Oily side chains sit among charged and polar ones at this site on the small subunit of 3-isopropylmalate dehydratase, from an uncultured Mailhella species. A binder must cover the former while leaving the latter access to water or hydrogen-bond partners.

Target sequence: MTFNGYAHVLGDFINTDEHASDKYQPAGTPVEEIRRNLFGDLRPGFVQSLKPGDFLVAGKGFGTVSSRVDASINIRAVGIRAVLARSFGMLFYRNAINSGLPCIECDTSGIHDEDALEVDFDRGEIRNLTTGSLLTFNPFPREIQNILHDGGLLEHIRRHGDYSL

Starting design, a 91-residue minibinder: MSSFDIVEVLLDFFYKRYKDEGITMEDVVEAWLEDFEYEMERVGNADVFKEAKKEYRKSGNSLEDLLKVLKKFLKLLVKYLDENGIDISFD

Structure prediction before any mutation:
């Protein structure tokens, strides 16, 4: 399965509880407001610059110290295909996979904002169509790819009515 | 091994990723239960999670018992979201 989109680059140690969840928002803040302003304090107009299927690109420690499940849900909901980062916080990574958001570990240092990327999940390849470079990553196991395709664990259970693969 | 379900596959996937940091499979399942506690609080039905935790503490803390509790909780959560029209998919 191959997907094309543009890169939207953030930095190291992005706190997704702070920039992508309702954790630090006033009680009752509508989810639509959180999504509209997603990462906006790091990149003004971040969501408005996205096209559906674009990629979030970050450095080390994306989601480190982050615990909120809604962060990964909100990232997926605004149309991000996958997050590419040097590394991920353990809790964020689990929440993201369980909610249907692929998290790809690779050397993102050569990816620049607005680069056109082609990601092949079956081969574990990222072609940077802007620079001509090729990155590789460990492909997800087939069963995990199926969960991601279904939109996460809860949606998988809902569609299948059980825990079968 | 040949009859793994999706929950067991995810458990193995996460365990293998972080086992060198000293976590156990039981640790992964317990963290999963905490994740679902946050989800239930967000949708206003933390009581469902409390009952599943009580069942866990009555039945012991083996991996098999923890997985039973987790699977029961997942089915209850899916049922609750369906009955209340809460969409966790954004396709």
């Amino acid at each position: 399965m191959t997907f094309n989109g543009y890169a939207h680059v953030l930095g190291d140690f992005i706190n997704t509880d702070e920039h992508a969840s309702d954790k630090y928002q006033p009680a009752g803040t509508p989810v639509e407001e959180i999504r509209r302003n997603l990462f906006g304090d790091l990149r003004p107009g971040f969501v408005q610059s996205l096209k559906p299927g674009d990629f979030l690109v970050a450095g080390k420690g994306f989601g480190t110290v982050s615990s909120r499940v809604d962060a990964s849900i909100n990232i997926r909901a605004v149309g991000i295909r996958a997050v590419l980062a040097r590394s991920f916080g353990m809790l964020f990574y689990r929440n993201a996979i369980n909610s249907g958001l692929p998290c790809i570990e690779c050397d993102t240092s050569g990816i620049h904002d607005e680069d056109a990327l082609e990601v092949d999940f079956d081969r574990g390849e990222i072609r940077n169509l802007t620079t001509g470079s090729l990155l590789t990553f460990n492909p997800f196991p087939r069963e995990i790819q199926n969960i991601l395709h279904d939109g996460g664990l809860l949606e998988h259970i809902r569609r299948h009515g059980d825990y079968s693969l | 091994m040949s009859s793994f379900d999706i929950v067991e596959v995810l458990l193995d996937f996460f365990y293998k990723r972080y086992k060198d940091e000293g976590i156990t499979m039981e640790d992964v399942v317990e963290a999963w239960l905490e994740d679902f506690e946050y989800e239930m609080e967000r949708v206003g039905n933390a009581d469902v999670f409390k009952e599943a935790k009580k069942e866990y503490r009555k039945s012991g803390n083996s991996l098999e018992d923890l997985l039973k509790v987790l699977k029961k909780f997942l089915k209850l959560l899916v049922k609750y979201l369906d009955e209340n029209g809460i969409d966790i998919s954004f396709d």

All structures and binding effects here are computed rather than measured, and may be mistaken. Each mutant is made from and compared with the parent, the best design so far. Edits always name binder residues.

Problem. Binder Ile6 lies against target Ile147, Leu153, His156, Tyr163 and Leu165, and binder Val9 against target Glu143 and Leu165. What does Ile6Lys + Val9Ile do?

Solution. Predicted affinity is about the same, and the parent stays. Lys6 hydrogen-bonds to target His156 but gives up the other contacts, while Ile9 keeps Glu143. New contacts, including those of binder Ser3, may offset the losses.

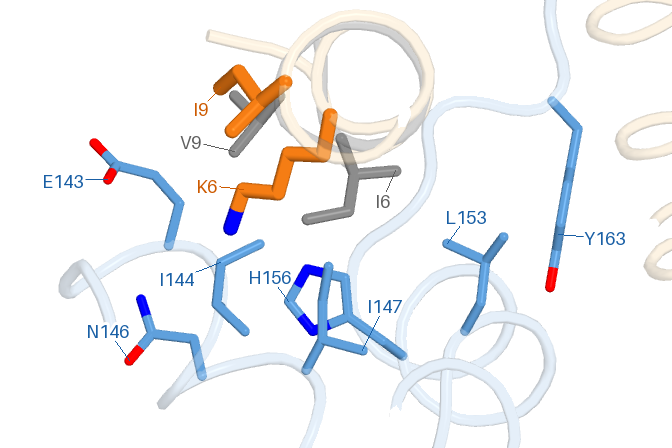
Ile6Lys + Val9Ile near target Glu143, Ile147 and His156, with old side chains gray, new ones orange and target residues blue. In every panel, a dashed line is a polar contact in that particular model; the discussion ignores those that don't recur across predictions.

Problem. Binder Ala31, in helix 2, grazes target Arg94, and the loop residue Ile88 rests on target Leu154 and Arg158. How does Ala31Ser + Ile88Tyr fare?

Solution. It is predicted to bind better and becomes the parent. Ser31 hydrogen-bonds to target Arg94. Tyr88 meets target Ile73, and its backbone hydrogen-bonds to Arg76 and Glu155. Binder Ser89 also bonds to Arg76, suggesting a better-seated loop, though either edit could supply the gain.

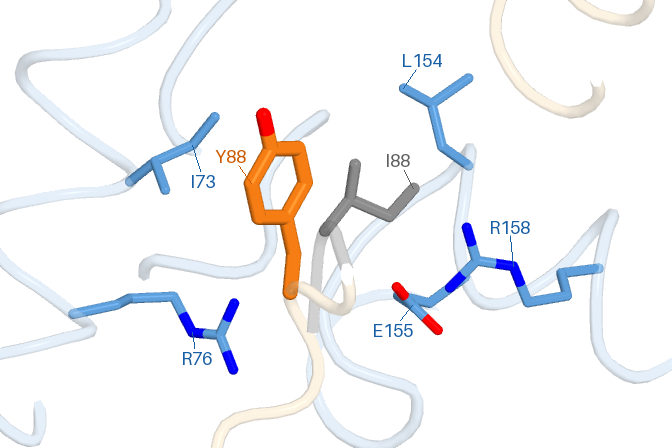
Ile88Tyr with target Ile73, Arg76, Leu154, Glu155 and Arg158.

Problem. Binder Phe13, in helix 1, contacts target Tyr93, Phe140, Pro141 and Ile144, while binder Asp82 forms a salt bridge with target Arg158. What follows from Phe13Asn + Asp82Ile?

Solution. The pair is predicted to weaken binding greatly and is discarded. Asn13 keeps only Ile144, and Ile82 touches Arg158 without pairing with its charge. A small amide probably covers the hydrophobic patch poorly, but the two effects are not separated.

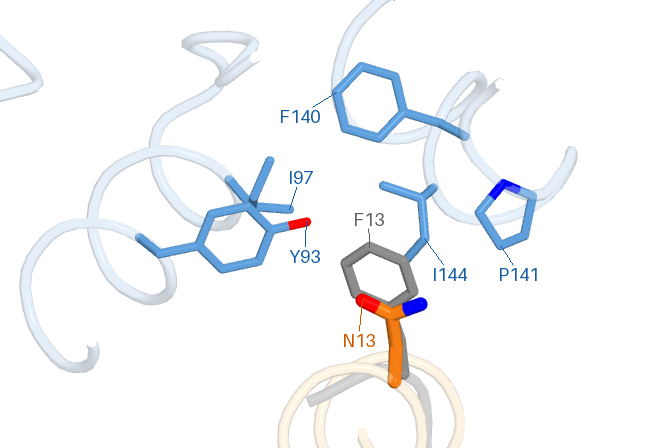
Phe13Asn with target Tyr93, Phe140, Pro141 and Ile144.

Problem. In helix 1, binder Val9 touches target Glu143 and Leu165, and binder Leu10 touches target Ile144, Ile147 and Leu153. What about Val9Gln + Leu10Tyr?

Solution. Predicted affinity is much lower, so the parent stands. Gln9 retains only Glu143. Tyr10 hydrogen-bonds to target Asn98 and the Arg94 backbone, but binder Ile6 loses its backbone bond to target Tyr163. The bulky ring may displace the start of the helix, at a cost that new bonds cannot repay.

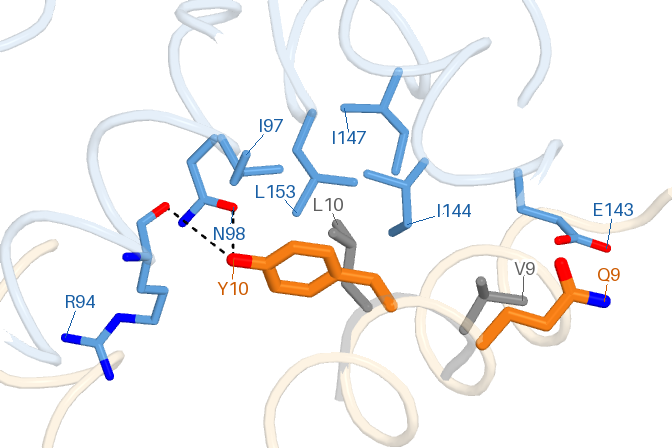
Val9Gln + Leu10Tyr with target Arg94, Asn98, Glu143 and Ile147.

Problem. Binder Tyr88 touches target Ile73 and bonds through its backbone to Arg76 and Glu155. What happens when Tyr88Phe removes its hydroxyl?

Solution. The mutant is predicted to bind worse, and Tyr88 stays. Phe88 lies on target Leu154, Glu155 and Arg158 instead, without the backbone bonds. Tyrosine seems to favor a different loop position, although the contacts do not reveal how its hydroxyl helps.

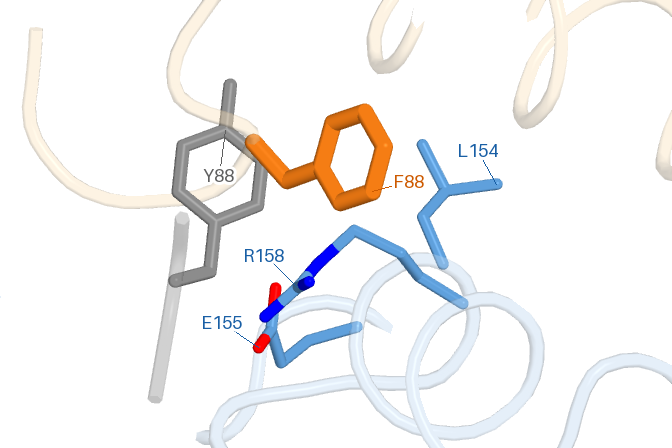
Tyr88Phe near target Leu154, Glu155 and Arg158, with the old binder overlaid on the new pose.

Problem. Binder Trp32, in helix 2, presses against target Arg94, Asn98 and Leu153. What is the effect of Trp32Gln?

Solution. This edit is predicted to strengthen binding and joins the parent. Gln32 hydrogen-bonds to target Asn98, and binder Phe36 gains contact with Asn98, Leu153 and Leu154, although Ser31 loses a bond to Arg94. The slimmer amide probably suits its polar neighbor while making room for Phe36 to cover the leucines.

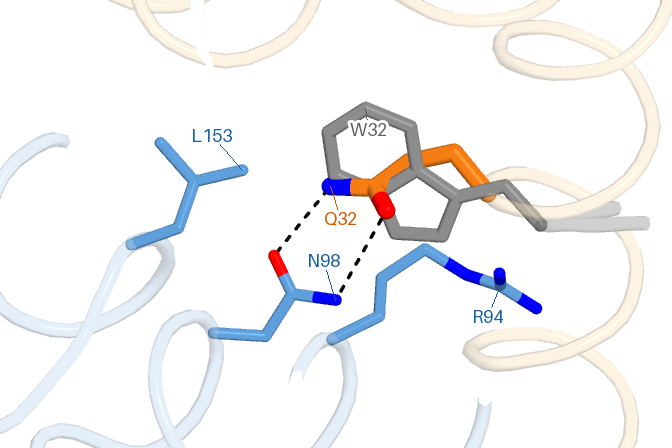
Trp32Gln with target Arg94, Asn98 and Leu153.

Problem. Binder Phe14 spans target Tyr93, Arg94, Ile97 and Asn98, and binder Asp82 pairs with target Arg158. How does Phe14Arg + Asp82Arg compare?

Solution. It is predicted to bind far worse and is dropped. The pose shifts, leaving Arg14 against only Arg94 and Arg82 on target Tyr163. Both edits put positive charge near a target arginine, so repulsion may add to the loss of aromatic packing.

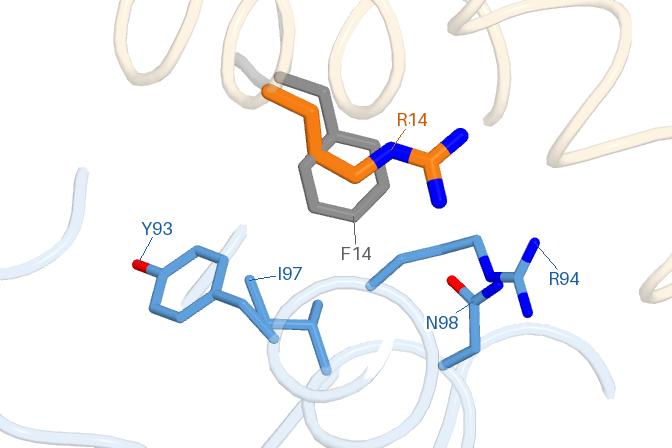
Phe14Arg with target Tyr93, Arg94, Ile97 and Asn98.

Problem. Binder Leu10 now contacts target Ile147 and Leu153, and binder Leu77, in helix 4, contacts target Leu154. What does Leu10Met + Leu77Ala change?

Solution. Predicted affinity hardly moves, and the parent is kept. Met10 touches target Ile97 and Ile147, while Ala77 still reaches Leu154. Both positions remain nonpolar, which may be enough to preserve the packing.

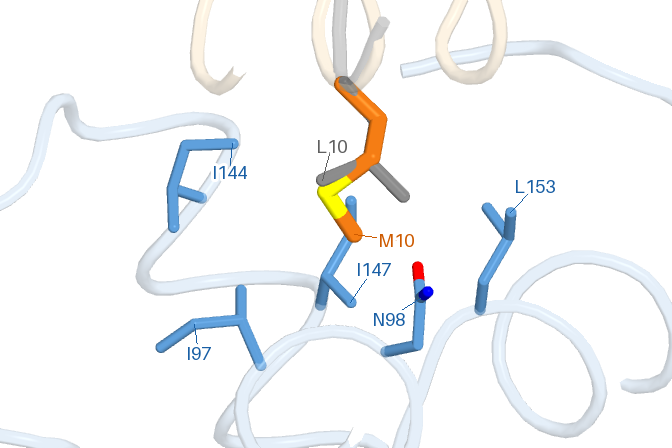
Leu10Met with target Ile97, Ile147 and Leu153.

Problem. Binder Phe14 covers target Tyr93, Arg94, Ile97 and Asn98, and binder Phe36 covers Asn98, Leu153 and Leu154. What comes of Phe14Ser + Phe36Ser?

Solution. Predicted affinity is far lower, and both phenylalanines stay. Ser14 only brushes Arg94, and Ser36 makes no lasting contact. Serine is presumably too small and polar to cover these surfaces, though each edit's share is unknown.

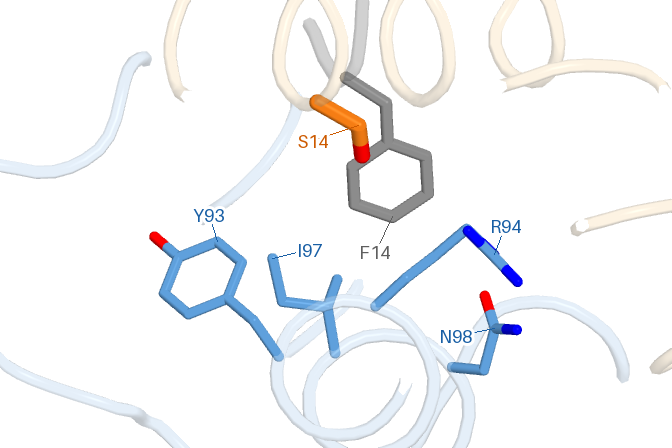
Phe14Ser with target Tyr93, Arg94, Ile97 and Asn98.

Problem. Binder Asp82, in helix 4, makes its salt bridge with target Arg158. What does Asp82Ser do alone?

Solution. Binding is predicted to be essentially unchanged, and the parent remains. Ser82 scarcely reaches Arg158, so the bridge seems dispensable, perhaps because water competes for both charges. This casts suspicion on the phenylalanine edits that accompanied Asp82Ile and Asp82Arg, without showing that isoleucine or arginine is harmless here.

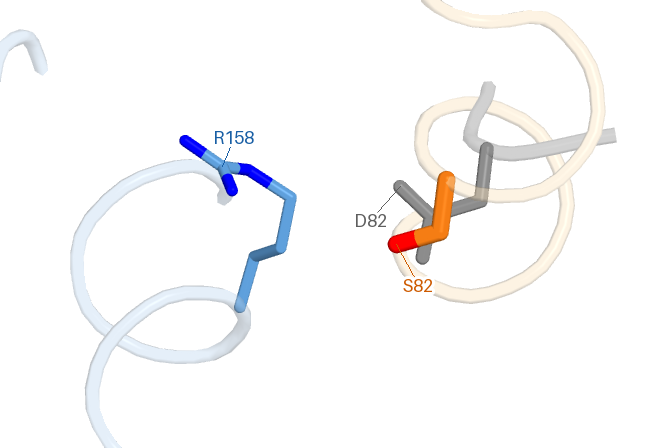
Asp82Ser with target Arg158.

Problem. Binder Phe13 sits among target Tyr93, Phe140, Pro141 and Ile144. How does Phe13Ile fare?

Solution. The edit is predicted to weaken binding and is not kept. Ile13 holds Pro141 and Ile144 but misses both aromatic residues. Hydrophobicity alone appears insufficient: the patch seems to need the reach of a broad ring.

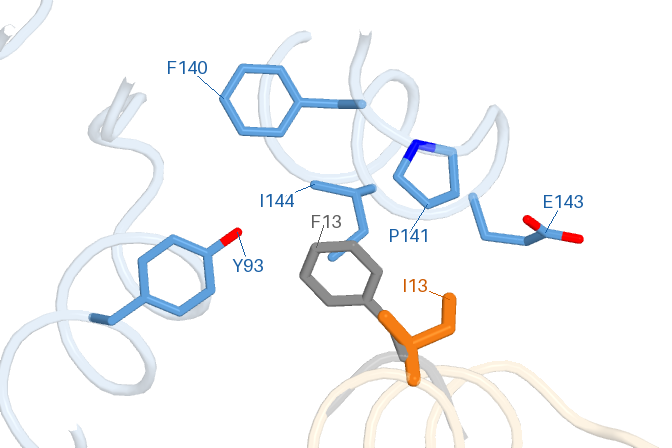
Phe13Ile with target Tyr93, Phe140, Pro141 and Ile144.

Problem. Binder Phe4, in the opening loop, skims target Leu165, and binder Leu74, in helix 4, rests on target Leu153 and Ile157. What results from Phe4Gln + Leu74His?

Solution. The mutant is predicted to bind much worse and is set aside. Gln4 remains marginal, while His74 keeps both contacts and adds target Tyr163. Burying a polar ring against oily residues is a plausible cost, though Phe4Gln may contribute.

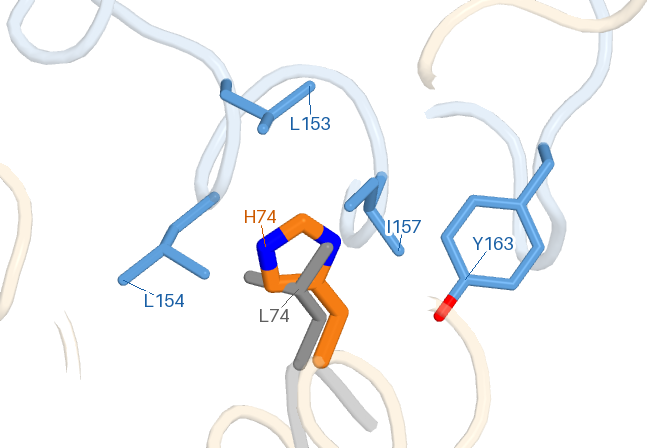
Leu74His with target Leu153, Leu154, Ile157 and Tyr163.

Problem. Binder Tyr18 touches target Met90, and binder Phe90, in the tail, lies on target Arg35, Ile73, Arg76 and Ala77. What does Tyr18Phe + Phe90Ser do?

Solution. Predicted affinity is lower, leaving the parent in place. Phe18 adds target Gly89 and Tyr93, but Ser90 only grazes Arg35 and Ile73. Loss of the tail's aromatic anchor is the likelier cause, although neither edit is tried alone.

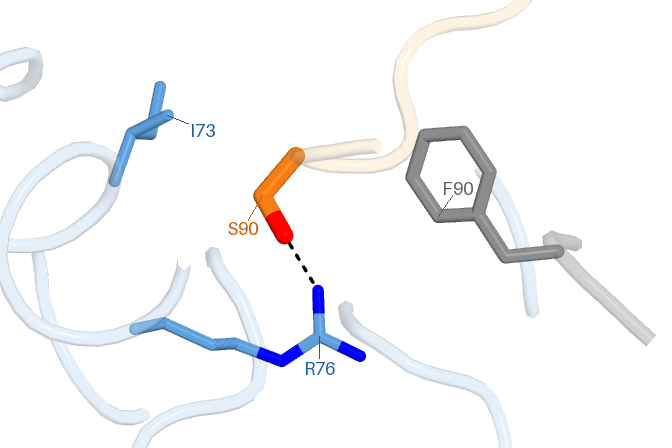
Phe90Ser near target Ile73 and Arg76, with the old binder overlaid on the new pose.

Problem. Binder Phe13 reaches from helix 1 to target Tyr93, Phe140, Pro141 and Ile144. What happens with Phe13Pro?

Solution. It is predicted to weaken binding severely, and Phe13 stays. No reliable bound arrangement emerges. Proline removes the aromatic ring and lacks the backbone hydrogen that a helix needs, so it may disturb both packing and fold.

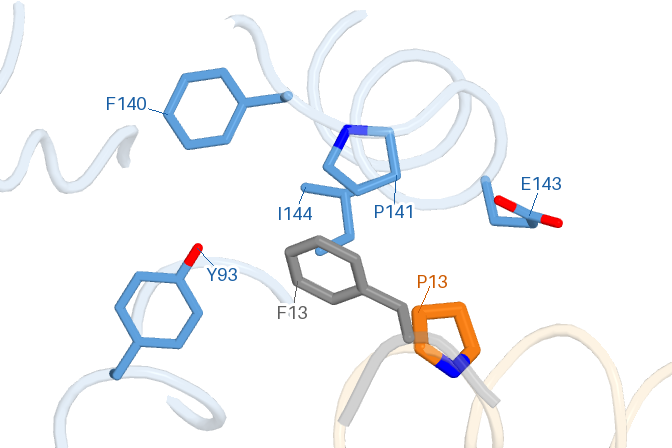
Phe13Pro with target Tyr93, Phe140, Pro141 and Ile144.

Problem. Binder Arg17 touches target Tyr93 and forms a salt bridge with Glu105. Binder Tyr88 contacts target Ile73 and Glu155, with backbone bonds to Arg76 and Glu155. How does Arg17Gln + Tyr88Lys compare?

Solution. It is predicted to bind worse and is not adopted. Gln17 keeps Tyr93 and an uncharged hydrogen bond to Glu105, while Lys88 has no stable partner. A loosened loop would fit the Tyr88Phe result, but the lost salt bridge may matter too.

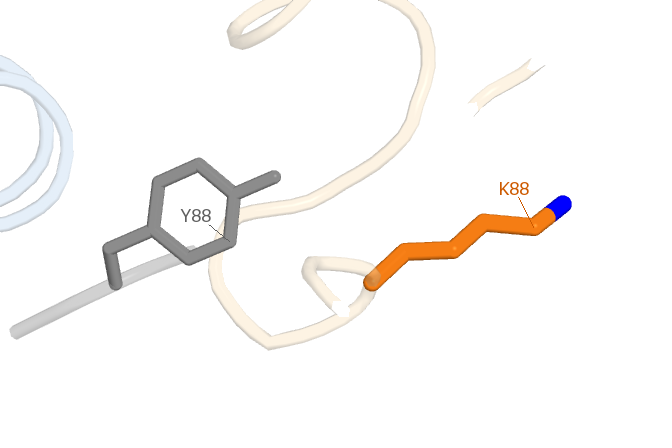
Tyr88Lys, with the old binder overlaid on the new pose and no target residue near enough to draw.

The best design carries Ala31Ser + Trp32Gln + Ile88Tyr. It is predicted to bind far better than the start, with a confidently modelled interface.

Final sequence: MSSFDIVEVLLDFFYKRYKDEGITMEDVVESQLEDFEYEMERVGNADVFKEAKKEYRKSGNSLEDLLKVLKKFLKLLVKYLDENGIDYSFD

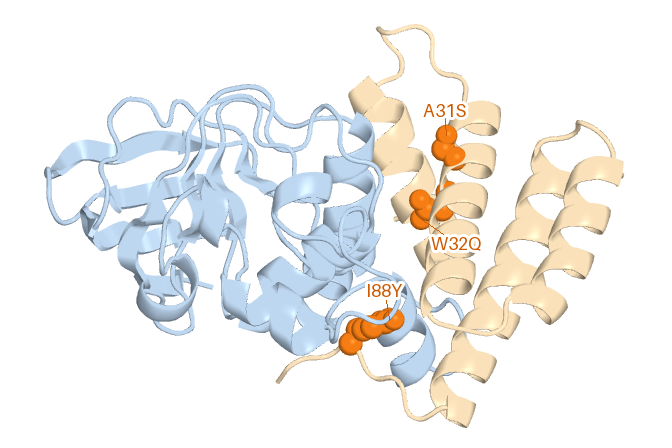
The final complex, with the target pale blue, the binder pale orange and side chains that differ from the start as orange spheres.

For this target, the predictions favor an aromatic ring at binder position 13, against target Tyr93, Phe140, Pro141 and Ile144. Paired edits also point to rings at binder positions 14, 36 and 90, and to nonpolar, non-aromatic side chains at 10 and 74, near target Ile147, Leu153 and Ile157. They favor glutamine over tryptophan at binder position 32, facing target Asn98, and tyrosine at 88, with its loop bonded to target Arg76 and Glu155. Binder Ser31 comes along without independent support, while positions 6, 77 and 82 appear to allow some change.

The predictions argue against shrinking the phenylalanines, putting proline in helix 1, burying polar groups against oily patches, and facing the target's arginines with positive charge. Extra hydrogen bonds appear useful only when the surrounding packing holds.